The target is an endonuclease from Methylorubrum: MICAVYLLAHKRDGTLYLGVTKDLSRRIWEHKTKAAPGFSARYAVDRLVWYEVYDRIDEAIAPEKALKKWRRAWKVALIEAMNPDWSDLYERLNA

The starting binder is a 124-residue nanobody: QVQLQESGGGLVQAGDSLRLSCAASGRTLAISGMGWFRQAPGKEREFVAGIRWLSGITHYADFVKGRFTISRDNVKNTVYLQMNSLKPEDTAVYYCAAKEYGALSSWSEGYLYWGQGTQVTVSS

The site combines a target strand, Trp50 to Val53, and the loop after it with helices bearing Glu59, Pro63, Leu78 and Ala81. From the binder's CDR2, Arg52 forms a salt bridge with target Glu52, hydrogen-bonds to the Val53 backbone and rests against Tyr54. Binder Leu54 sits in a hydrophobic patch of Trp50, Pro63, Leu67 and Trp70, while binder Ser55 and Ile57 meet Pro63 and Glu59, respectively. In CDR3, Tyr101 lies against target Trp50, Glu52, Leu78 and Met82, and Leu104 against target Val53. Arg27 in CDR1 hydrogen-bonds to the backbone of target Ala81.

Numbering runs sequentially along each chain rather than by an antibody scheme, and all replacements are in the binder. Every structure and effect on binding here is computed, not measured in a laboratory. The starting design serves as the first lead.

The first step, p.Leu29Trp/p.Tyr101Trp, lowers predicted affinity relative to the current lead. Beforehand, CDR1 Leu29 only grazes target Ala77, Leu78 and Ala81, whereas binder Tyr101 is well seated between strand and helix. The variant cannot be placed reliably, so its contacts are unknown. The large indole rings may be hard to accommodate, but neither replacement can be blamed alone.

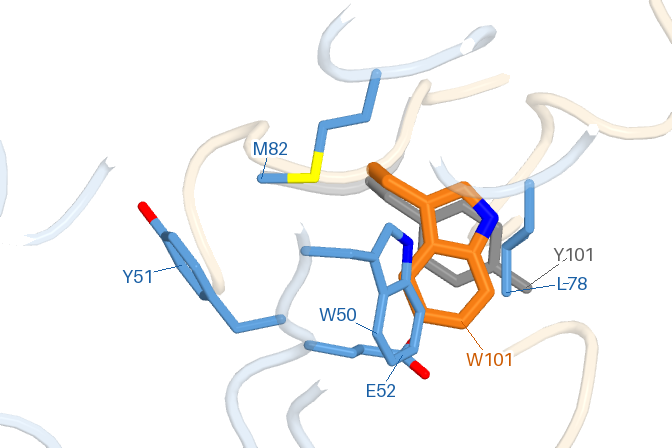
Close-up of p.Tyr101Trp laid onto the earlier design's pose, with the old side chain gray, the new one orange, and target Trp50, Tyr51, Glu52, Leu78 and Met82 blue. The close-ups each come from a single predicted structure, whose polar contacts are dashed; the description keeps to bonds found in a majority of the models.

Predicted binding by the p.Leu29Ile/p.Ser55Asn variant resembles that of the current lead. The pair reshapes a peripheral hydrophobic side chain in CDR1 and enlarges the polar one that meets target Pro63. The pose is again too uncertain to show what either new residue does, and the starting design stays.

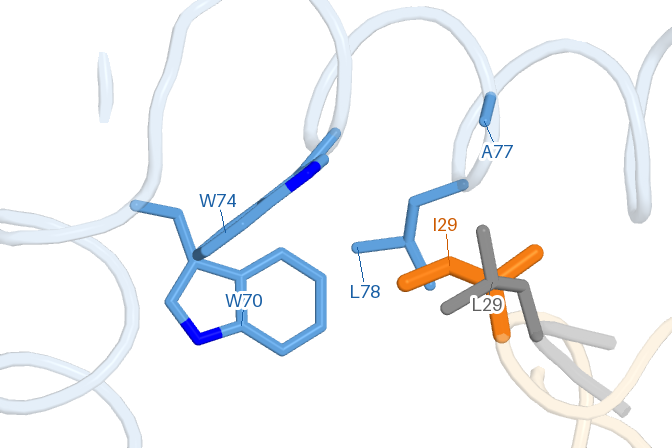
Close-up of p.Leu29Ile with target Trp70, Trp74, Ala77 and Leu78.

Modelling p.Ser55Gly/p.Leu104Arg against the target places it above the current lead. Where Ser55 rests on target Pro63, glycine only skims Ala62, Pro63 and Ala66, and Arg104 largely gives up leucine's contact with target Val53. The surroundings shift too. Binder Gly102 gains a backbone hydrogen bond to Glu52, binder Ser105 settles against Val53, and binder Ile57 moves from Glu59 to Pro63, while Leu54 and Tyr101 release target Leu67 and Met82, respectively. Removing a side chain next to the helix may let the loops seat better, though this step does not separate the replacements. Both are carried forward.

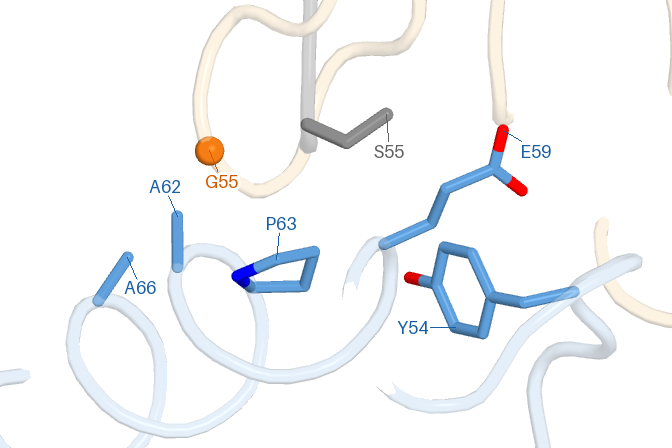
Close-up of p.Ser55Gly with target Tyr54, Glu59, Ala62, Pro63 and Ala66.

The computed interface for p.Ser105Tyr is likely worse than that of the current lead. In CDR3, Ser105 lies along target Val53, Tyr54 and Asp55 and hydrogen-bonds to the aspartate. Tyrosine merely brushes Val53 and Asp55, and the bond from binder Gly102 to target Glu52 disappears, although binder Arg27 gains packing against Ala81. The ring is probably too large for this close approach.

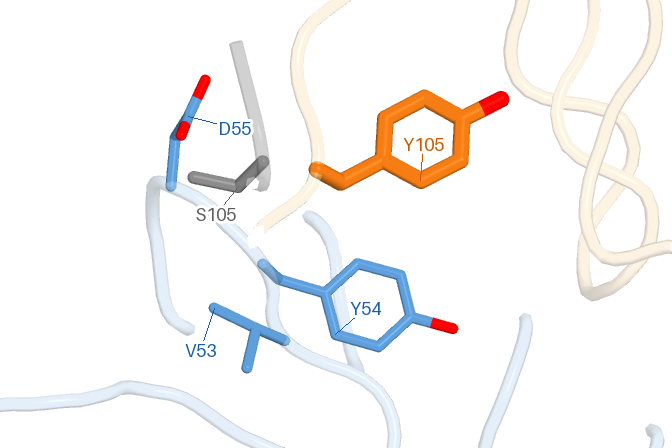
Close-up of p.Ser105Tyr with target Val53, Tyr54 and Asp55.

Applied to the current lead, p.Ser106Asn is predicted to be binding-neutral. Either side chain at this CDR3 position makes only glancing contact with target Asp55. The longer amide finds no new partner, and serine stays.

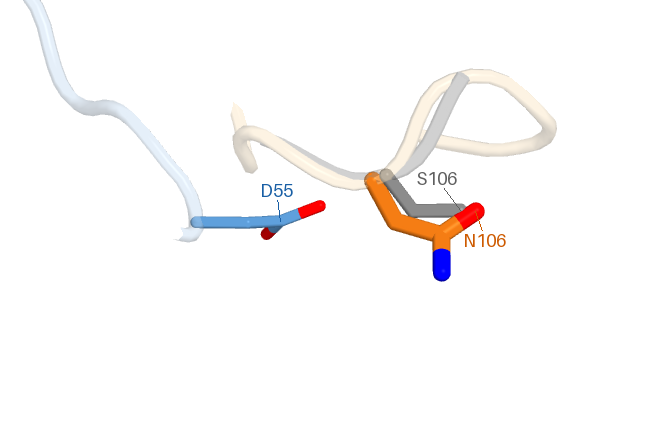
Close-up of p.Ser106Asn with target Asp55.

With the current lead as the baseline, p.Leu54Ile/p.Ser105Gly raises predicted affinity. Ile54 keeps leucine's contacts with target Trp50, Pro63 and Trp70 and also reaches Leu78, suggesting that its branching suits the hydrophobic patch. Gly105 surrenders serine's packing and hydrogen bond, leaving a faint contact with target Asp55. Meanwhile, binder Ile57 gains target Tyr54, and binder Trp107 hydrogen-bonds to Glu59. The benefit could come from either replacement or their combination, and both join the lead.

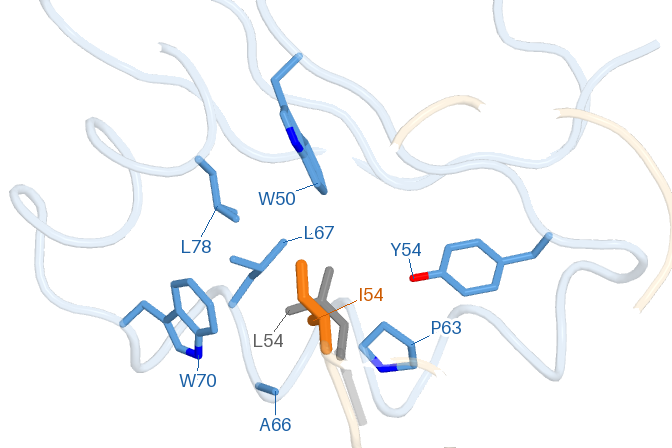
Close-up of p.Leu54Ile with target Trp50, Tyr54, Pro63, Ala66, Leu67, Trp70 and Leu78.

The p.Leu29Met variant is expected to bind much like the current lead. Methionine, like leucine, sits at the fringe of the site and scarcely reaches target Ala81. Its flexibility brings no new contact, so Leu29 remains.

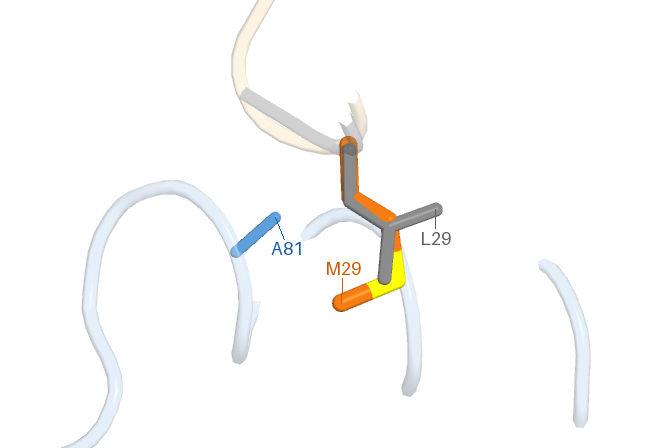
Close-up of p.Leu29Met with target Ala81.

The prediction for p.Ile57Arg puts it below the current lead. In CDR2, Ile57 nestles among target Tyr54, Glu59 and Pro63, whereas arginine retains only a light touch on Pro63. No salt bridge with Glu59 appears despite the opposite charges. Compact nonpolar packing seems more useful here than a long, charged side chain.

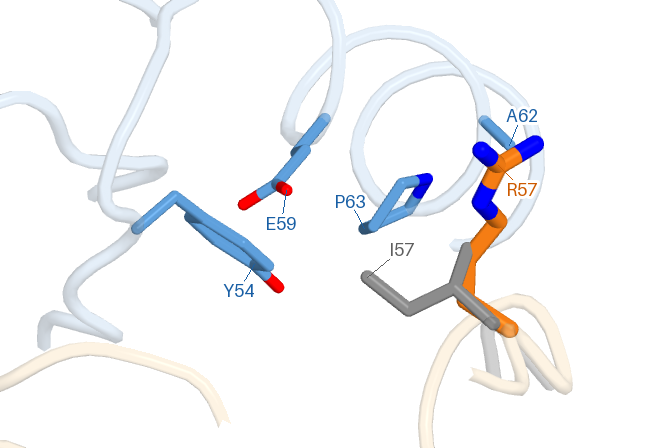
Close-up of p.Ile57Arg with target Tyr54, Glu59, Ala62 and Pro63.

For p.Ser32Gly, the modelled interface is likely better than the current lead's. Ser32 in CDR1 hydrogen-bonds to target Glu52, while glycine hardly contacts it, and nothing is gained elsewhere. The contacts alone therefore do not explain the result. One possibility is that glycine frees space around a glutamate already engaged by binder Arg52, Tyr101 and Gly102. Gly32 is carried forward.

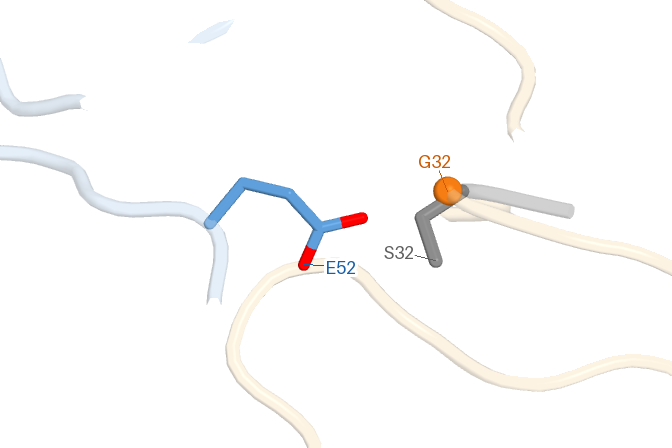
Close-up of p.Ser32Gly with target Glu52.

Introduced into the current lead, p.Ala103Val leaves predicted binding about the same. Both alanine and valine at this CDR3 position have marginal contact with target Glu52 and Val53. The added methyl groups find nothing to pack against, and alanine is retained.

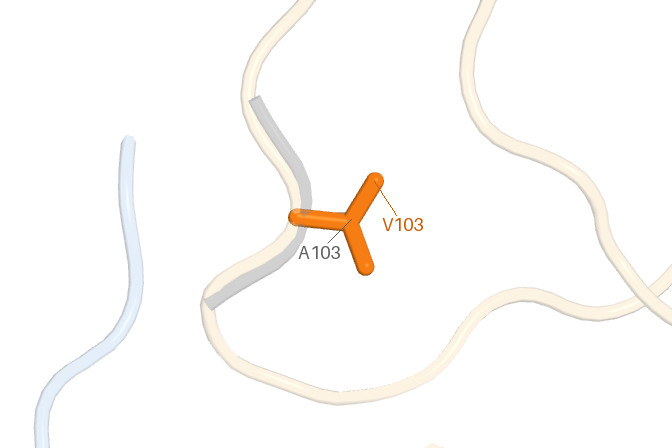
Close-up of p.Ala103Val, with no target residue near enough to be drawn.

Relative to the current lead, p.Gly55Ser/p.Trp107Tyr lowers computed affinity. The restored Ser55 again presses on target Pro63. In CDR3, Tyr107 exchanges tryptophan's hydrogen bond to target Glu59 for packing and a backbone hydrogen bond with Asp55, and binder His59 takes over at Glu59. However, binder Ile57 loses target Tyr54, and binder Gly102 loses its bond to Glu52. This step alone cannot assign the cost to either replacement, and the pair is set aside.

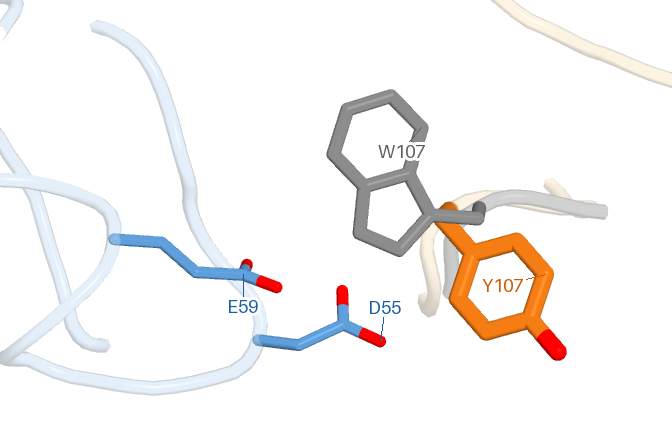
Close-up of p.Trp107Tyr with target Asp55 and Glu59.

Modelled binding by p.Tyr101His/p.Ala103Val trails that of the current lead. Histidine keeps tyrosine's contacts with target Trp50, Glu52 and Leu78 and adds a hydrogen bond to Glu52, but binder Trp107 loses its bond to Glu59. Val103 remains peripheral. Since valine alone is neutral in this same lead, histidine is the likelier cause, perhaps because its smaller, more polar ring covers the hydrophobic surface less well.

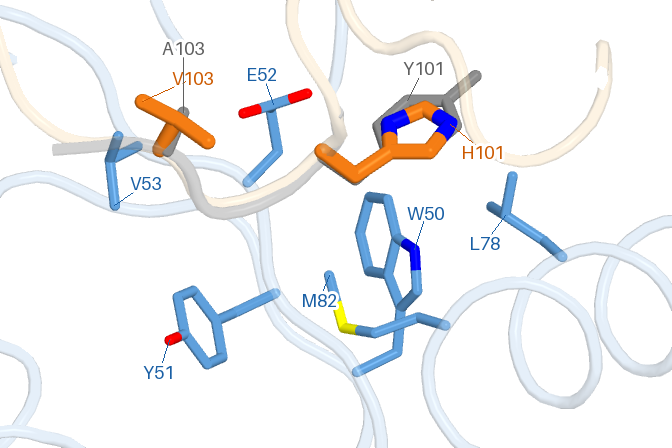
Close-up of p.Tyr101His/p.Ala103Val with target Trp50, Tyr51, Glu52, Val53, Leu78 and Met82.

Modelling places p.Gly32Thr far below the current lead. Threonine turns glycine's faint contact with target Glu52 into a hydrogen bond, and binder Tyr101 regains Met82. Yet binder Gly102 loses its own bond to Glu52, Arg52 comes away from target Tyr54, and Arg104 loses a contact with target Ile2. Serine and threonine both bond to Glu52 and both fare worse than glycine, suggesting that a side chain here crowds the interface, particularly a branched one.

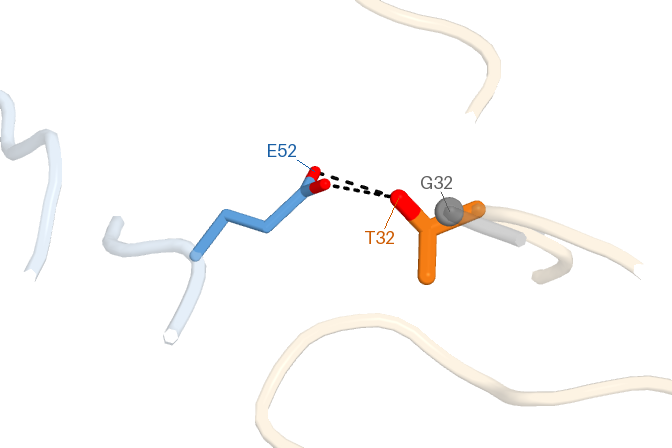
Close-up of p.Gly32Thr with target Glu52.

The predicted interface for p.Leu112Ala is likely on a par with the current lead's. This position near the end of CDR3 makes no persistent target contact with either side chain, which fits the indifference to trimming it. Leu112 stays.

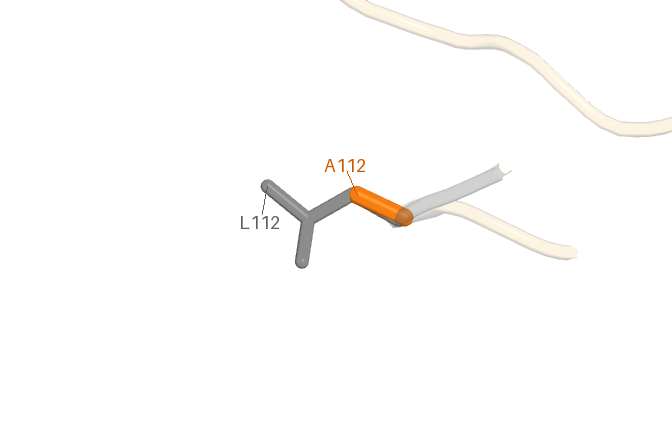
Close-up of p.Leu112Ala, with no target residue within drawing range.

Applied alone to the current lead, p.Trp107Tyr favors binding in the prediction. Tryptophan's hydrogen bond to target Glu59 again gives way to packing and a backbone hydrogen bond with Asp55, while binder His59 bonds to Glu59. The smaller ring apparently lets the binder engage both acidic residues, this time without losses at Ile57 or Gly102. Tyr107 is carried forward. The earlier paired variant differs from this one only by Ser55, which points to serine as the liability there.

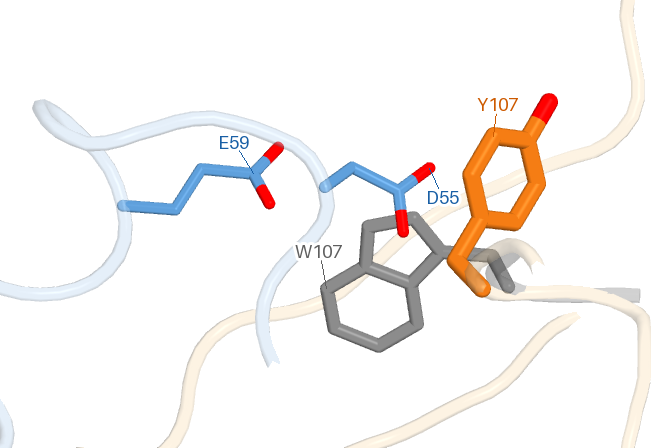
Close-up of p.Trp107Tyr with target Asp55 and Glu59.

Against the current lead, p.Arg27Lys keeps predicted affinity at baseline. Lysine preserves the charge but loses arginine's hydrogen bond to the target Ala81 backbone, only grazing that residue. This bond at the edge of the site appears to contribute little. Arg27 remains in place.

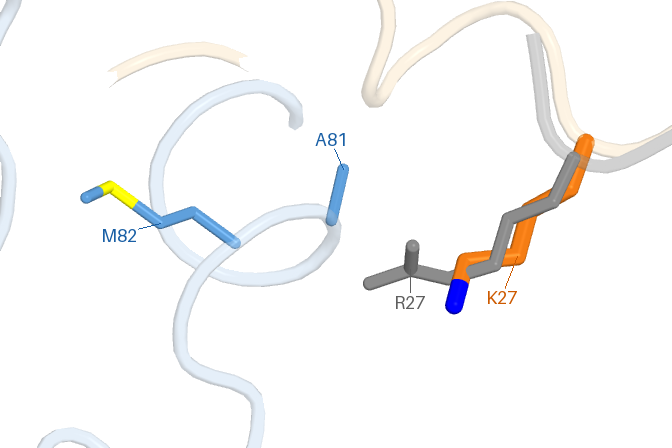
Close-up of p.Arg27Lys with target Ala81 and Met82.

Computed binding by the p.Gly55Met variant falls far behind that of the current lead. Methionine lies firmly against target Ala62, Pro63 and Ala66, which glycine only skims, but neighboring binder Ile54 loses Trp70. The added bulk plausibly props CDR2 away from the hydrophobic patch, consistent with the cost of even a serine here.

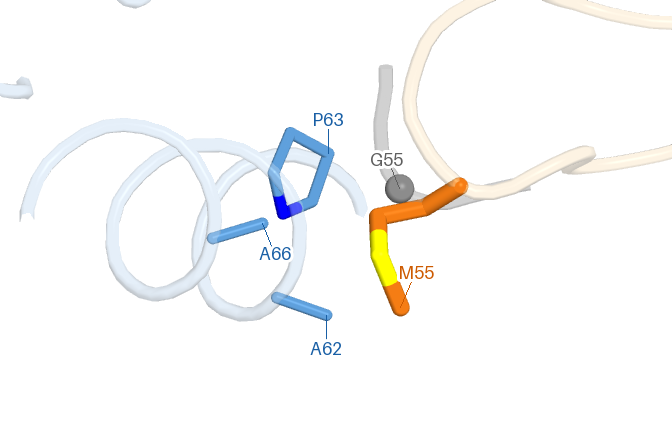
Close-up of p.Gly55Met with target Ala62, Pro63 and Ala66.

Modelled against the target, p.Tyr101Asn ranks below the current lead. Asparagine still meets target Trp50 and hydrogen-bonds to Glu52, but lacks tyrosine's packing against Glu52 and Leu78. A new backbone hydrogen bond from binder Ile54 to target Tyr54 does not compensate. As with histidine, polar bonding seems a poor exchange for tyrosine's broad aromatic face.

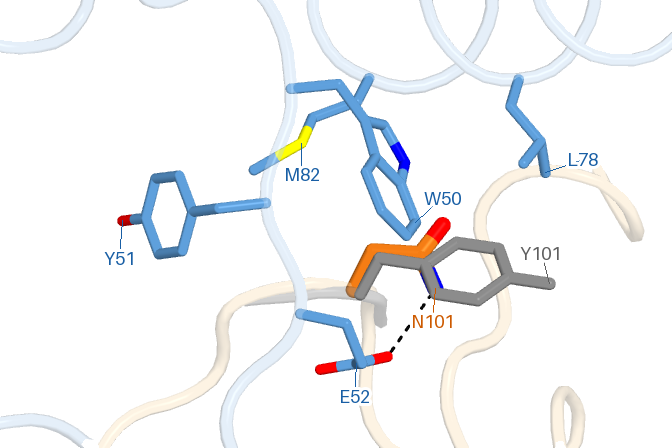
Close-up of p.Tyr101Asn with target Trp50, Tyr51, Glu52, Leu78 and Met82.

The best design overall carries p.Ser32Gly/p.Leu54Ile/p.Ser55Gly/p.Leu104Arg/p.Ser105Gly/p.Trp107Tyr. It is predicted to bind far better than the starting nanobody, and its interface is modelled with confidence.

Its sequence is: QVQLQESGGGLVQAGDSLRLSCAASGRTLAIGGMGWFRQAPGKEREFVAGIRWIGGITHYADFVKGRFTISRDNVKNTVYLQMNSLKPEDTAVYYCAAKEYGARGSYSEGYLYWGQGTQVTVSS

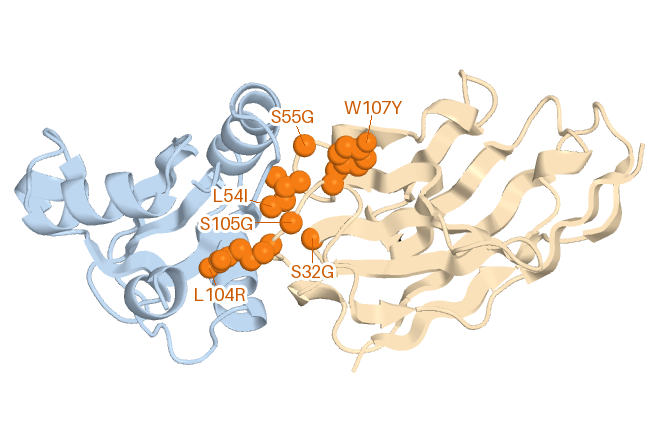
The whole final complex, with the target pale blue, the binder pale orange and the side chains that differ from the start shown as orange spheres.

The predictions favor a binder that lies close along the target strand and covers the adjacent hydrophobic patch. At the strand, binder Arg52 pairs with Glu52, bonds to the Val53 backbone and rests on Tyr54, although no replacement tests its importance. The backbone of binder Gly102 bonds to target Tyr51 and Glu52. At the patch, binder position 101 does best with tyrosine against Trp50 and Leu78, and the branched aliphatic Ile54 spans target Trp50, Pro63, Trp70 and Leu78. Binder position 57 prefers isoleucine to arginine beside target Glu59, and position 107 prefers tyrosine at target Asp55, with binder His59 bonding to Glu59.

Glycine is favored at binder positions 32 and 55, apparently for the room it leaves. Ile54, Gly105 and Arg104, which reaches target Ile2 and the Leu93 backbone, are reasonable to keep, but each arrives in a paired step and has no separately established benefit. Binder Arg27 and Ala30 meet target Ala81 at the rim, and the single replacements tried at 27, 29, 103, 106 and 112 make little predicted difference.

The predictions argue against side chains at binder positions 32 and 55, a bulky ring at 105, arginine at 57 and smaller polar residues at 101. On this target, a new hydrogen bond or a larger local contact is no assurance of better modelled binding, especially when it costs neighboring residues their fit.